The target is a DUF4183 domain-containing protein from Bacillaceae: MERKKHDITKESRPRLMLPEIGRVEKWFKLSQKVNVTQFCTQSDGKKRVYNNKDAVIDHSTSMILDPCYVSYINLFVNGVLQPATLYEVKRGVLILKSADVPAKHVPLILQFIKIEP

The starting antibody Fv, numbered sequentially along each chain: VH: QLQLQESGPGLVKPSETLTLTCTVSGGSVSSEDDAWVWIRQPPGKGLEWIGHITALESTNYNPSLKSRVTVSVDTSKNQFSLKLNSVAATDTALYYCARERSSKKKKNYLIWGQGTLVTVSS VL: QSALTQPASVSGSPGQSITISCTGTSSNIGGFFPVSWYQQHPGKAPELMIYKDSERPSGVSDRFSGSKSGNTASLTISGLQAEDEADYYCSSRTIFDRLVFGGGTKLTVL

Predicted starting complex, target first:
Amino acid sequence: MERKKHDITKESRPRLMLPEIGRVEKWFKLSQKVNVTQFCTQSDGKKRVYNNKDAVIDHSTSMILDPCYVSYINLFVNGVLQPATLYEVKRGVLILKSADVPAKHVPLILQFIKIEP
Amino acid sequence: QLQLQESGPGLVKPSETLTLTCTVSGGSVSSEDDAWVWIRQPPGKGLEWIGHITALESTNYNPSLKSRVTVSVDTSKNQFSLKLNSVAATDTALYYCARERSSKKKKNYLIWGQGTLVTVSS
Amino acid sequence: QSALTQPASVSGSPGQSITISCTGTSSNIGGFFPVSWYQQHPGKAPELMIYKDSERPSGVSDRFSGSKSGNTASLTISGLQAEDEADYYCSSRTIFDRLVFGGGTKLTVL
């Protein structure tokens, strides 16, 4: 129901656990916490592969995080959100898969969103 | 089965450079899903992360060691290496190499080598 | 010093349950990074006991359990046995992709 500790589930069900049932179902409320960080870099007009050394430190609040640590990732190229099919993120690496590369000096912002259940 | 084996000198003189190599078998250092990690443990003390490298040479180092440390990969020998410059007695430790696999399928933990003791002494 | 804080030692009698805490900050555990726990017997490399806060790898007894809330992770060992006497380390990652460890906890079984 709501997660609080609790637990549990909406629905449910495995195991169901129903049974536990019982006690009524202990009722609850949910509040989720969200943490957002970003990795910022600039295009050189040529390369498609970026790593942590490419960070613009003053504008970055994290390195290129391992995708398995986060709930969601966005890439902005010159402020425009990119479809997920146009890039790939691995730990410490961003790979651009678009047909064209961004022009020189265009900012790239890779945003990492972590949601605590 | 993945195995990691550290090798290098057991004794290094102060101010010299420590070089350790980790030989990987049962896996590839060029795997894009893996980070190759160095960790040390001074005698009787806790674990200290030194740094790591990924397949595309993205490195990251402990800030307290950053000015002295380099981690590198040799794909032809399936090895990765630690170079620590200007060692002092405080660098005496058991040195471990490890692999950390990045996977949304759950295995973000270390698989450790056996460790090698390095003593810094005149 | 250690980025993650653990008690230096804990002790218990055979059959009891004990809990080892690991406290970090919003830049590691509190930033939702996963916690792992390692057991280290003297002269041996650390061995994984818990990963992703609460998951056990194959071969690890269900007497070992992990949890996490806010900035704090916990390892609980139920049914304490003599072979559980070892050093225990928690670890996590940070927003700068640094691996951090707790200072270690020596578990003594009396």

All structures and binding outcomes here are computed predictions, not measurements.

## Design 1

Does heavy-chain N108R + light-chain G31Y + T94Y improve binding? No, it is predicted to make binding worse than at the start.

Originally, heavy-chain Asn108 rests against target Tyr69, while light-chain Gly31 and Thr94 graze target Lys114 and Leu65, respectively. The larger replacements may crowd the interface, but the variant cannot be placed reliably enough to tell. The starting design stays.

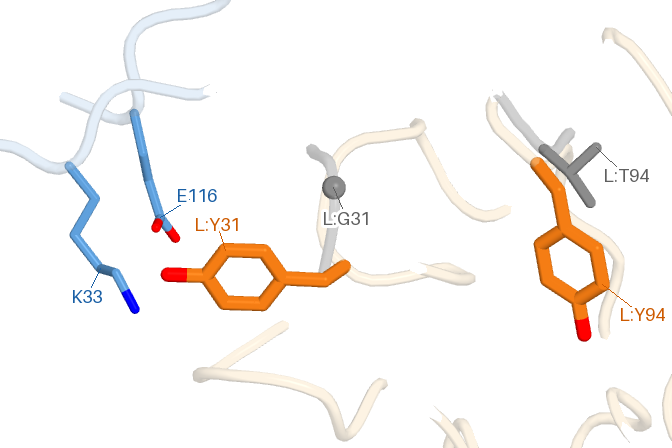
Light-chain G31Y + T94Y laid onto the earlier pose near target Lys33 and Glu116, with old side chains gray, new ones orange and target residues blue. Dashes in these pictures mark polar contacts in a single prediction; the text counts only contacts that most of the models share.

## Design 2

Does light-chain I95R + F96N bind more tightly or more loosely than the starting design? Far more tightly, the prediction says.

Light-chain Arg95 keeps the backbone hydrogen bond to target Met63 and adds contact with target Ser62. Light-chain Asn96 still meets Met63 but gives up Ser62. Polar side chains may suit this partly polar target loop better, though neither mutation is tested alone. Both are carried forward.

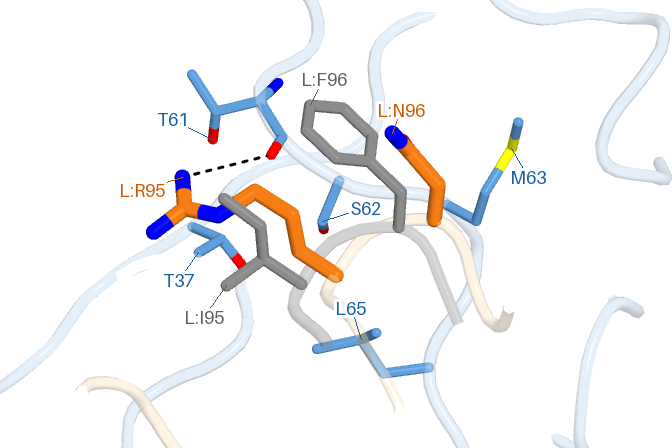
Light-chain I95R + F96N with target Thr61, Ser62 and Met63.

## Design 3

In which direction does heavy-chain A55V + S58N + K107G push binding? Upward, by prediction, so this becomes the best design so far.

Heavy-chain Asn58 hydrogen-bonds to the backbone of target Gly92, which serine only rests against in Design 2. Heavy-chain Val55 now brushes target Lys90, Arg91 and Val93, while position 107 still makes no lasting contact. Elsewhere, heavy-chain Lys104 gains a hydrogen bond to the target's Val70 backbone, and heavy-chain Asn108 to target Asp66. These bonds may together explain the gain.

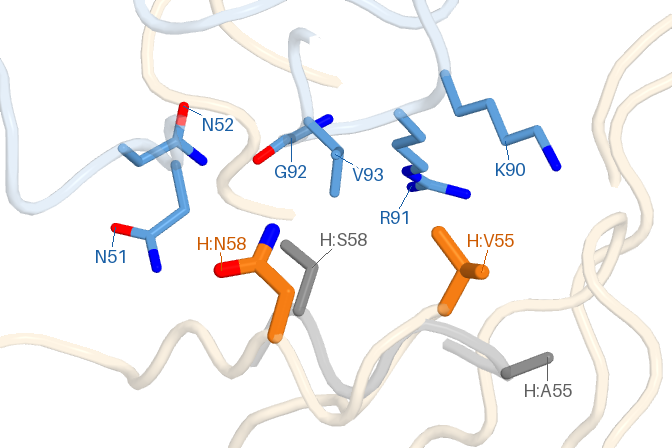
Heavy-chain A55V + S58N with target Lys90, Arg91, Gly92 and Val93.

## Design 4

Would heavy-chain K104I + light-chain N96Y + D97M hurt binding? Yes, it is predicted to hurt badly, and the mutations are dropped.

In the best design so far, heavy-chain Lys104 contacts target Cys68 and Val70, light-chain Asn96 meets target Met63, and light-chain Asp97 forms a salt bridge with target Arg91. Methionine cannot supply that charge pairing, a plausible cost, although the variant yields no trustworthy complex to inspect.

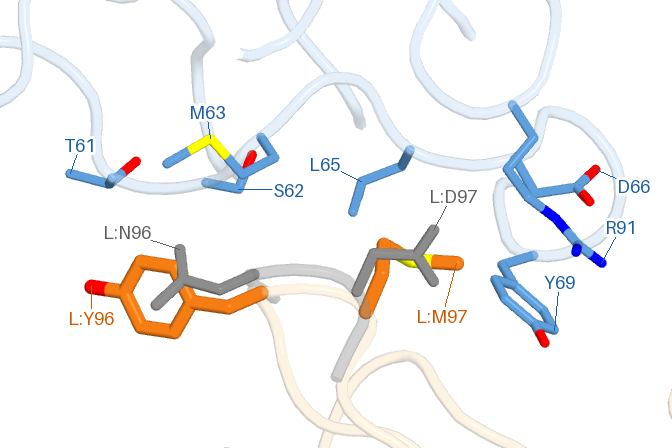
Light-chain N96Y + D97M with target Ser62, Met63 and Arg91.

## Design 5

Does heavy-chain T54Y + light-chain G31D improve binding? No, its predicted effect is roughly neutral, so the pair is not kept.

Heavy-chain Tyr54 retains contact with target Arg91 and hydrogen-bonds to target Asn52, while its loop neighbours gain bonds to target Asn51 and Asn52. The backbone of light-chain Asp31 bonds to target Asn35, which glycine only grazes. However, heavy-chain Lys104 lets go of target Cys68 and Val70, perhaps cancelling these gains.

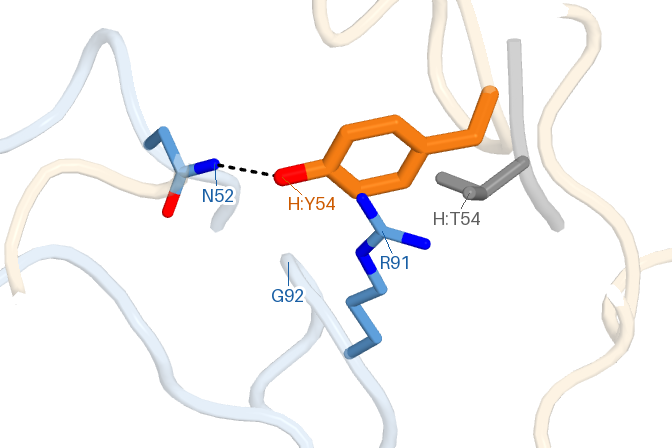
Heavy-chain T54Y with target Asn52, Arg91 and Gly92.

## Design 6

Does heavy-chain N58D + S102K + K104Y bind more tightly or more loosely than the best design so far? Far more loosely, as modelled, so it is set aside.

Heavy-chain Lys102 turns a hydrogen bond with target Asp66 into a salt bridge and reaches target Cys68. But heavy-chain Tyr104 loses lysine's hold on Cys68 and the Val70 backbone, and heavy-chain Asp58 bonds to target Asn52 instead of the Gly92 backbone. The lost bonds may outweigh the new charge pair.

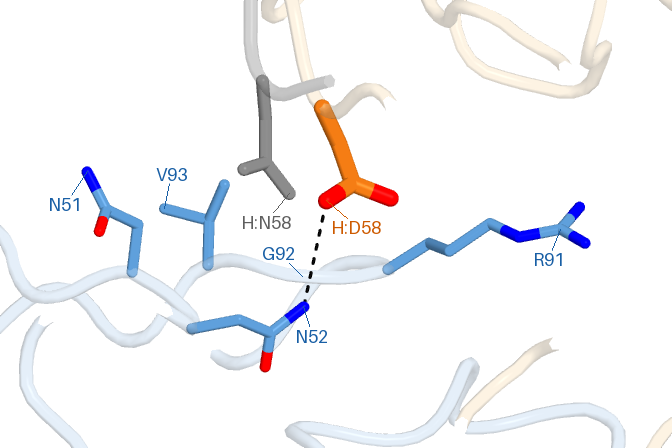
Heavy-chain N58D with target Asn51, Asn52 and Gly92.

## Design 7

In which direction does heavy-chain L56G + light-chain G31D push binding? Nowhere: predicted binding stays about level, and the pair is left behind.

Removing the heavy-chain Leu56 side chain loses contact with target Val93, while light-chain Asp31 only skims target Asn35 and Glu116. New contacts from heavy-chain Glu32 to target Lys90 and heavy-chain Glu100 to target Tyr69 may compensate.

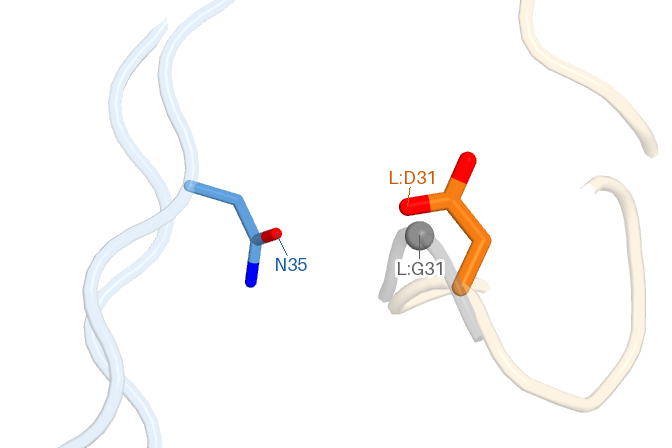
Light-chain G31D with target Asn35.

## Design 8

Would heavy-chain S103F + K104R hurt binding? Yes, it is expected to, and neither mutation is kept.

Heavy-chain Phe103, like serine, only grazes target Cys68. Heavy-chain Arg104 preserves the positive charge but loses lysine's close fit against Cys68 and its bond to the target's Val70 backbone. This suggests that charge alone is not enough here.

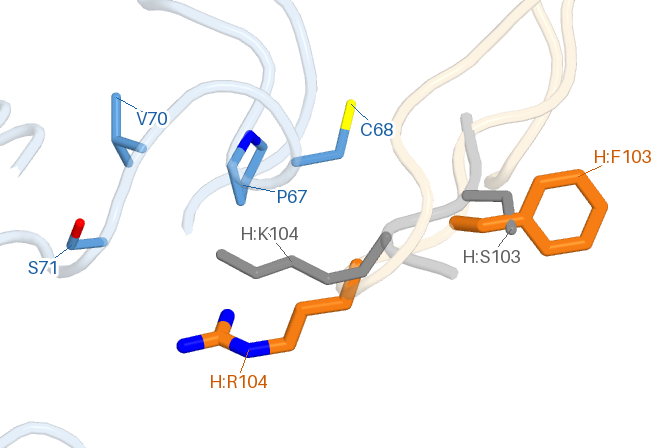
Heavy-chain S103F + K104R with target Pro67, Cys68 and Val70.

## Design 9

Does heavy-chain N58I + E100Y + light-chain F32Y improve binding? No, predicted binding is far worse, and the best design so far stands.

Beforehand, heavy-chain Asn58 bonds to target Gly92, heavy-chain Glu100 forms a salt bridge with target Arg91, and light-chain Phe32 nestles among target residues including Leu65, Tyr69 and Val70. The mutations remove an amide and a charge, and add a hydroxyl in a partly hydrophobic site. Any could matter, but without a dependable structure the cause remains open.

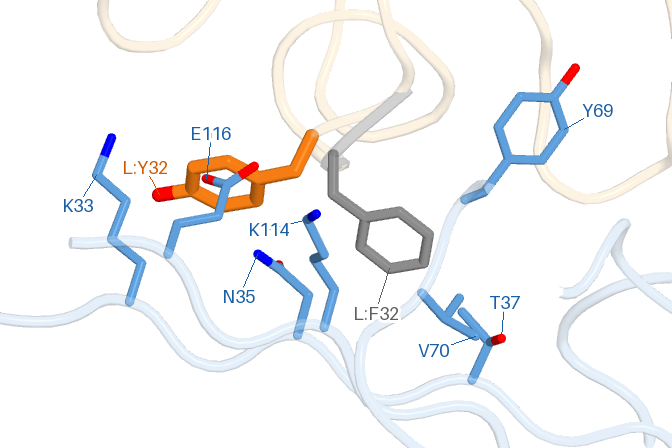
Light-chain F32Y laid onto the earlier pose near target Asn35, Tyr69, Val70 and Lys114.

## Design 10

Does heavy-chain E32G + N58S + N108D tighten or loosen binding? It loosens predicted binding greatly and is discarded.

Heavy-chain Gly32 forfeits the salt bridge to target Lys90. Heavy-chain Asp108 loses hydrogen bonds to target Asp66 and Tyr69 and puts a negative charge beside Asp66, probably repelling it. Heavy-chain Ser58 still bonds to target Gly92 but fits less closely, and heavy-chain Lys104 loses its bond to target Val70.

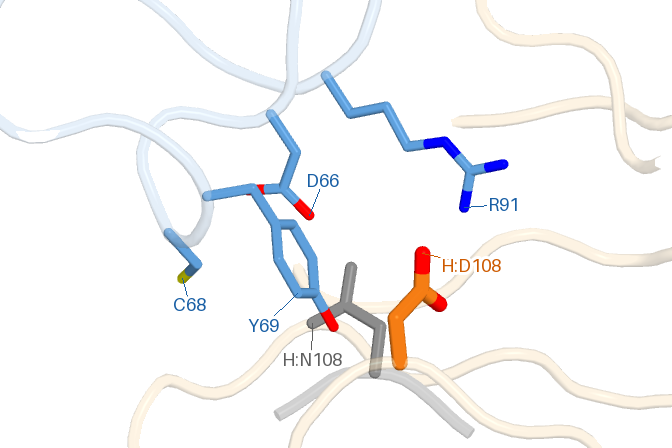
Heavy-chain N108D with target Asp66, Cys68 and Tyr69.

## Design 11

In which direction does light-chain F32E + R93L push binding? Downward in the prediction, so neither mutation stays.

Light-chain Glu32 leaves phenylalanine's broad site around target Leu65, Tyr69 and Val70 for target Lys33 and Glu116. Light-chain Leu93 keeps contact with Tyr69 and removes a positive charge near target Arg91. Any relief seems outweighed by the lost aromatic packing and the broken bond between heavy-chain Asn108 and target Asp66.

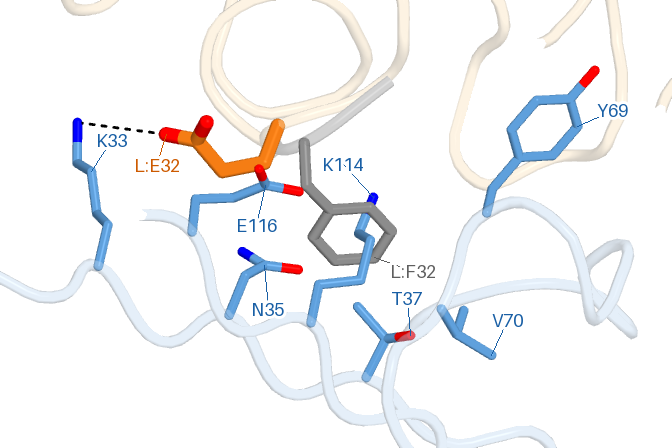
Light-chain F32E with target Lys33, Tyr69, Val70 and Glu116.

## Design 12

Would light-chain R95L + D97Y hurt binding? Yes, the predicted loss is large, and both mutations are dropped.

Light-chain Leu95 preserves the backbone bond to target Met63 and reaches target Leu65. Light-chain Tyr97 lies against target Met63, Leu65, Tyr69 and Arg91 and bonds to the Asp66 backbone, but sacrifices the Arg91 salt bridge. Together with Design 4, this suggests that the charge pair matters more than extra packing, though neither design isolates it.

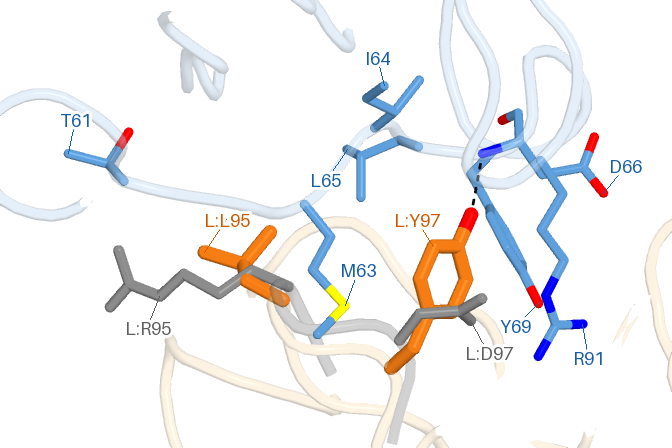
Light-chain R95L + D97Y with target Met63, Leu65, Asp66, Tyr69 and Arg91.

## Design 13

Does heavy-chain T54Y + light-chain F33Y improve binding? Yes, it is predicted to, and both mutations are carried forward.

Light-chain Tyr33 keeps phenylalanine's contacts with target Leu65 and Tyr69 and adds a hydrogen bond to the target's Asp66 backbone. Heavy-chain Tyr54 again bonds to target Asn52, and the neighbouring backbone engages target Asn51 and Lys53. These gains apparently outweigh losses that include the bonds from heavy-chain Lys104 to target Val70 and heavy-chain Asn108 to target Asp66. Design 5 includes T54Y without benefit, hinting that F33Y or the combination is responsible.

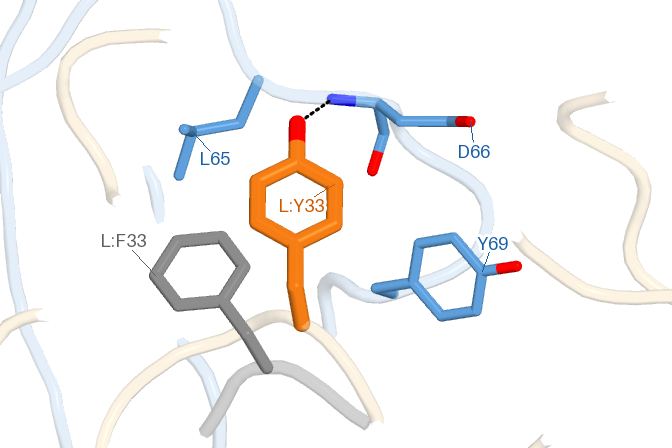
Light-chain F33Y with target Leu65, Asp66 and Tyr69.

## Design 14

Does heavy-chain N108Q + light-chain G30R bind more tightly or more loosely than the best design so far? More loosely, by prediction, so it is not adopted.

The longer heavy-chain Gln108 still touches target Tyr69 but no longer hydrogen-bonds to it. Light-chain Arg30 loses glycine's backbone bonds to target Lys33 and Asn35 and brings a positive charge near Lys33. Light-chain Phe32 also loses its backbone bond to target Lys114, suggesting that the loop shifts.

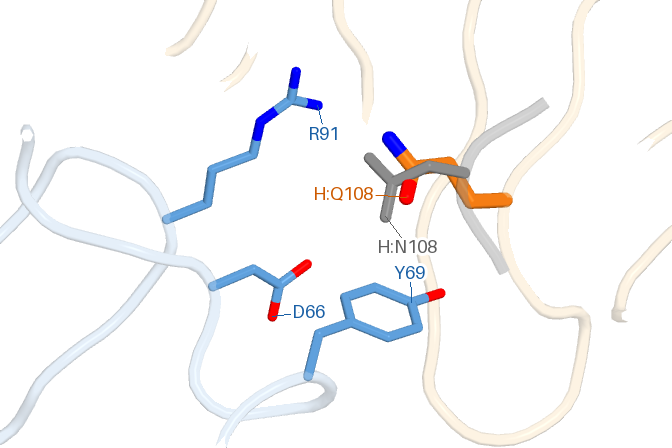
Heavy-chain N108Q with target Asp66, Tyr69 and Arg91.

## What this target wants

Design 13 is the overall best, predicted to bind far better than the start. It carries heavy-chain T54Y + A55V + S58N + K107G and light-chain F33Y + I95R + F96N.

Its sequence: VH: QLQLQESGPGLVKPSETLTLTCTVSGGSVSSEDDAWVWIRQPPGKGLEWIGHIYVLENTNYNPSLKSRVTVSVDTSKNQFSLKLNSVAATDTALYYCARERSSKKKGNYLIWGQGTLVTVSS VL: QSALTQPASVSGSPGQSITISCTGTSSNIGGFYPVSWYQQHPGKAPELMIYKDSERPSGVSDRFSGSKSGNTASLTISGLQAEDEADYYCSSRTRNDRLVFGGGTKLTVL

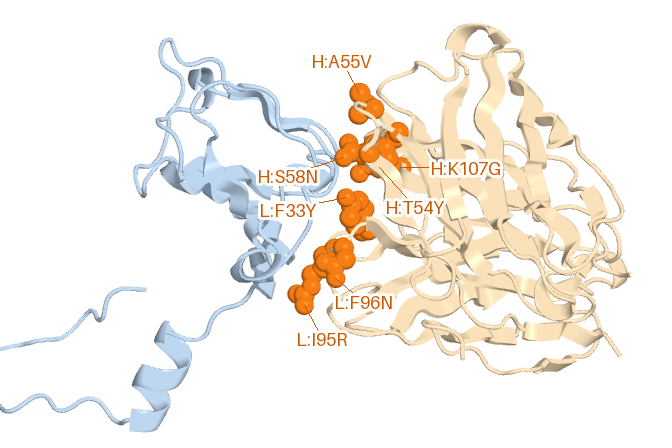
The final complex, with the target pale blue, the binder pale orange and side chains that differ from the start as orange spheres.

Because the mutations come in groups, preferences at single positions are inferences. The predictions favor acidic side chains facing the target's basic loop: heavy-chain Glu32 for target Lys90, and heavy-chain Glu100 and light-chain Asp97 for target Arg91. Around target Leu65, Tyr69 and Val70, they favor the aromatic rings of light-chain Phe32 and Tyr33.

They also favor well-fitted polar groups: heavy-chain Tyr54 and Asn58 by target Asn52 and Gly92, heavy-chain Ser102, Lys104 and Asn108 along target Asp66, Cys68 and Tyr69, and light-chain Arg95 with Asn96 near target Ser62 and Met63.

The predictions argue against trading salt bridges for bulk, placing like charges beside target Asp66 or Lys33, and assuming that a similar side chain will serve at heavy-chain Lys104 or Asn108.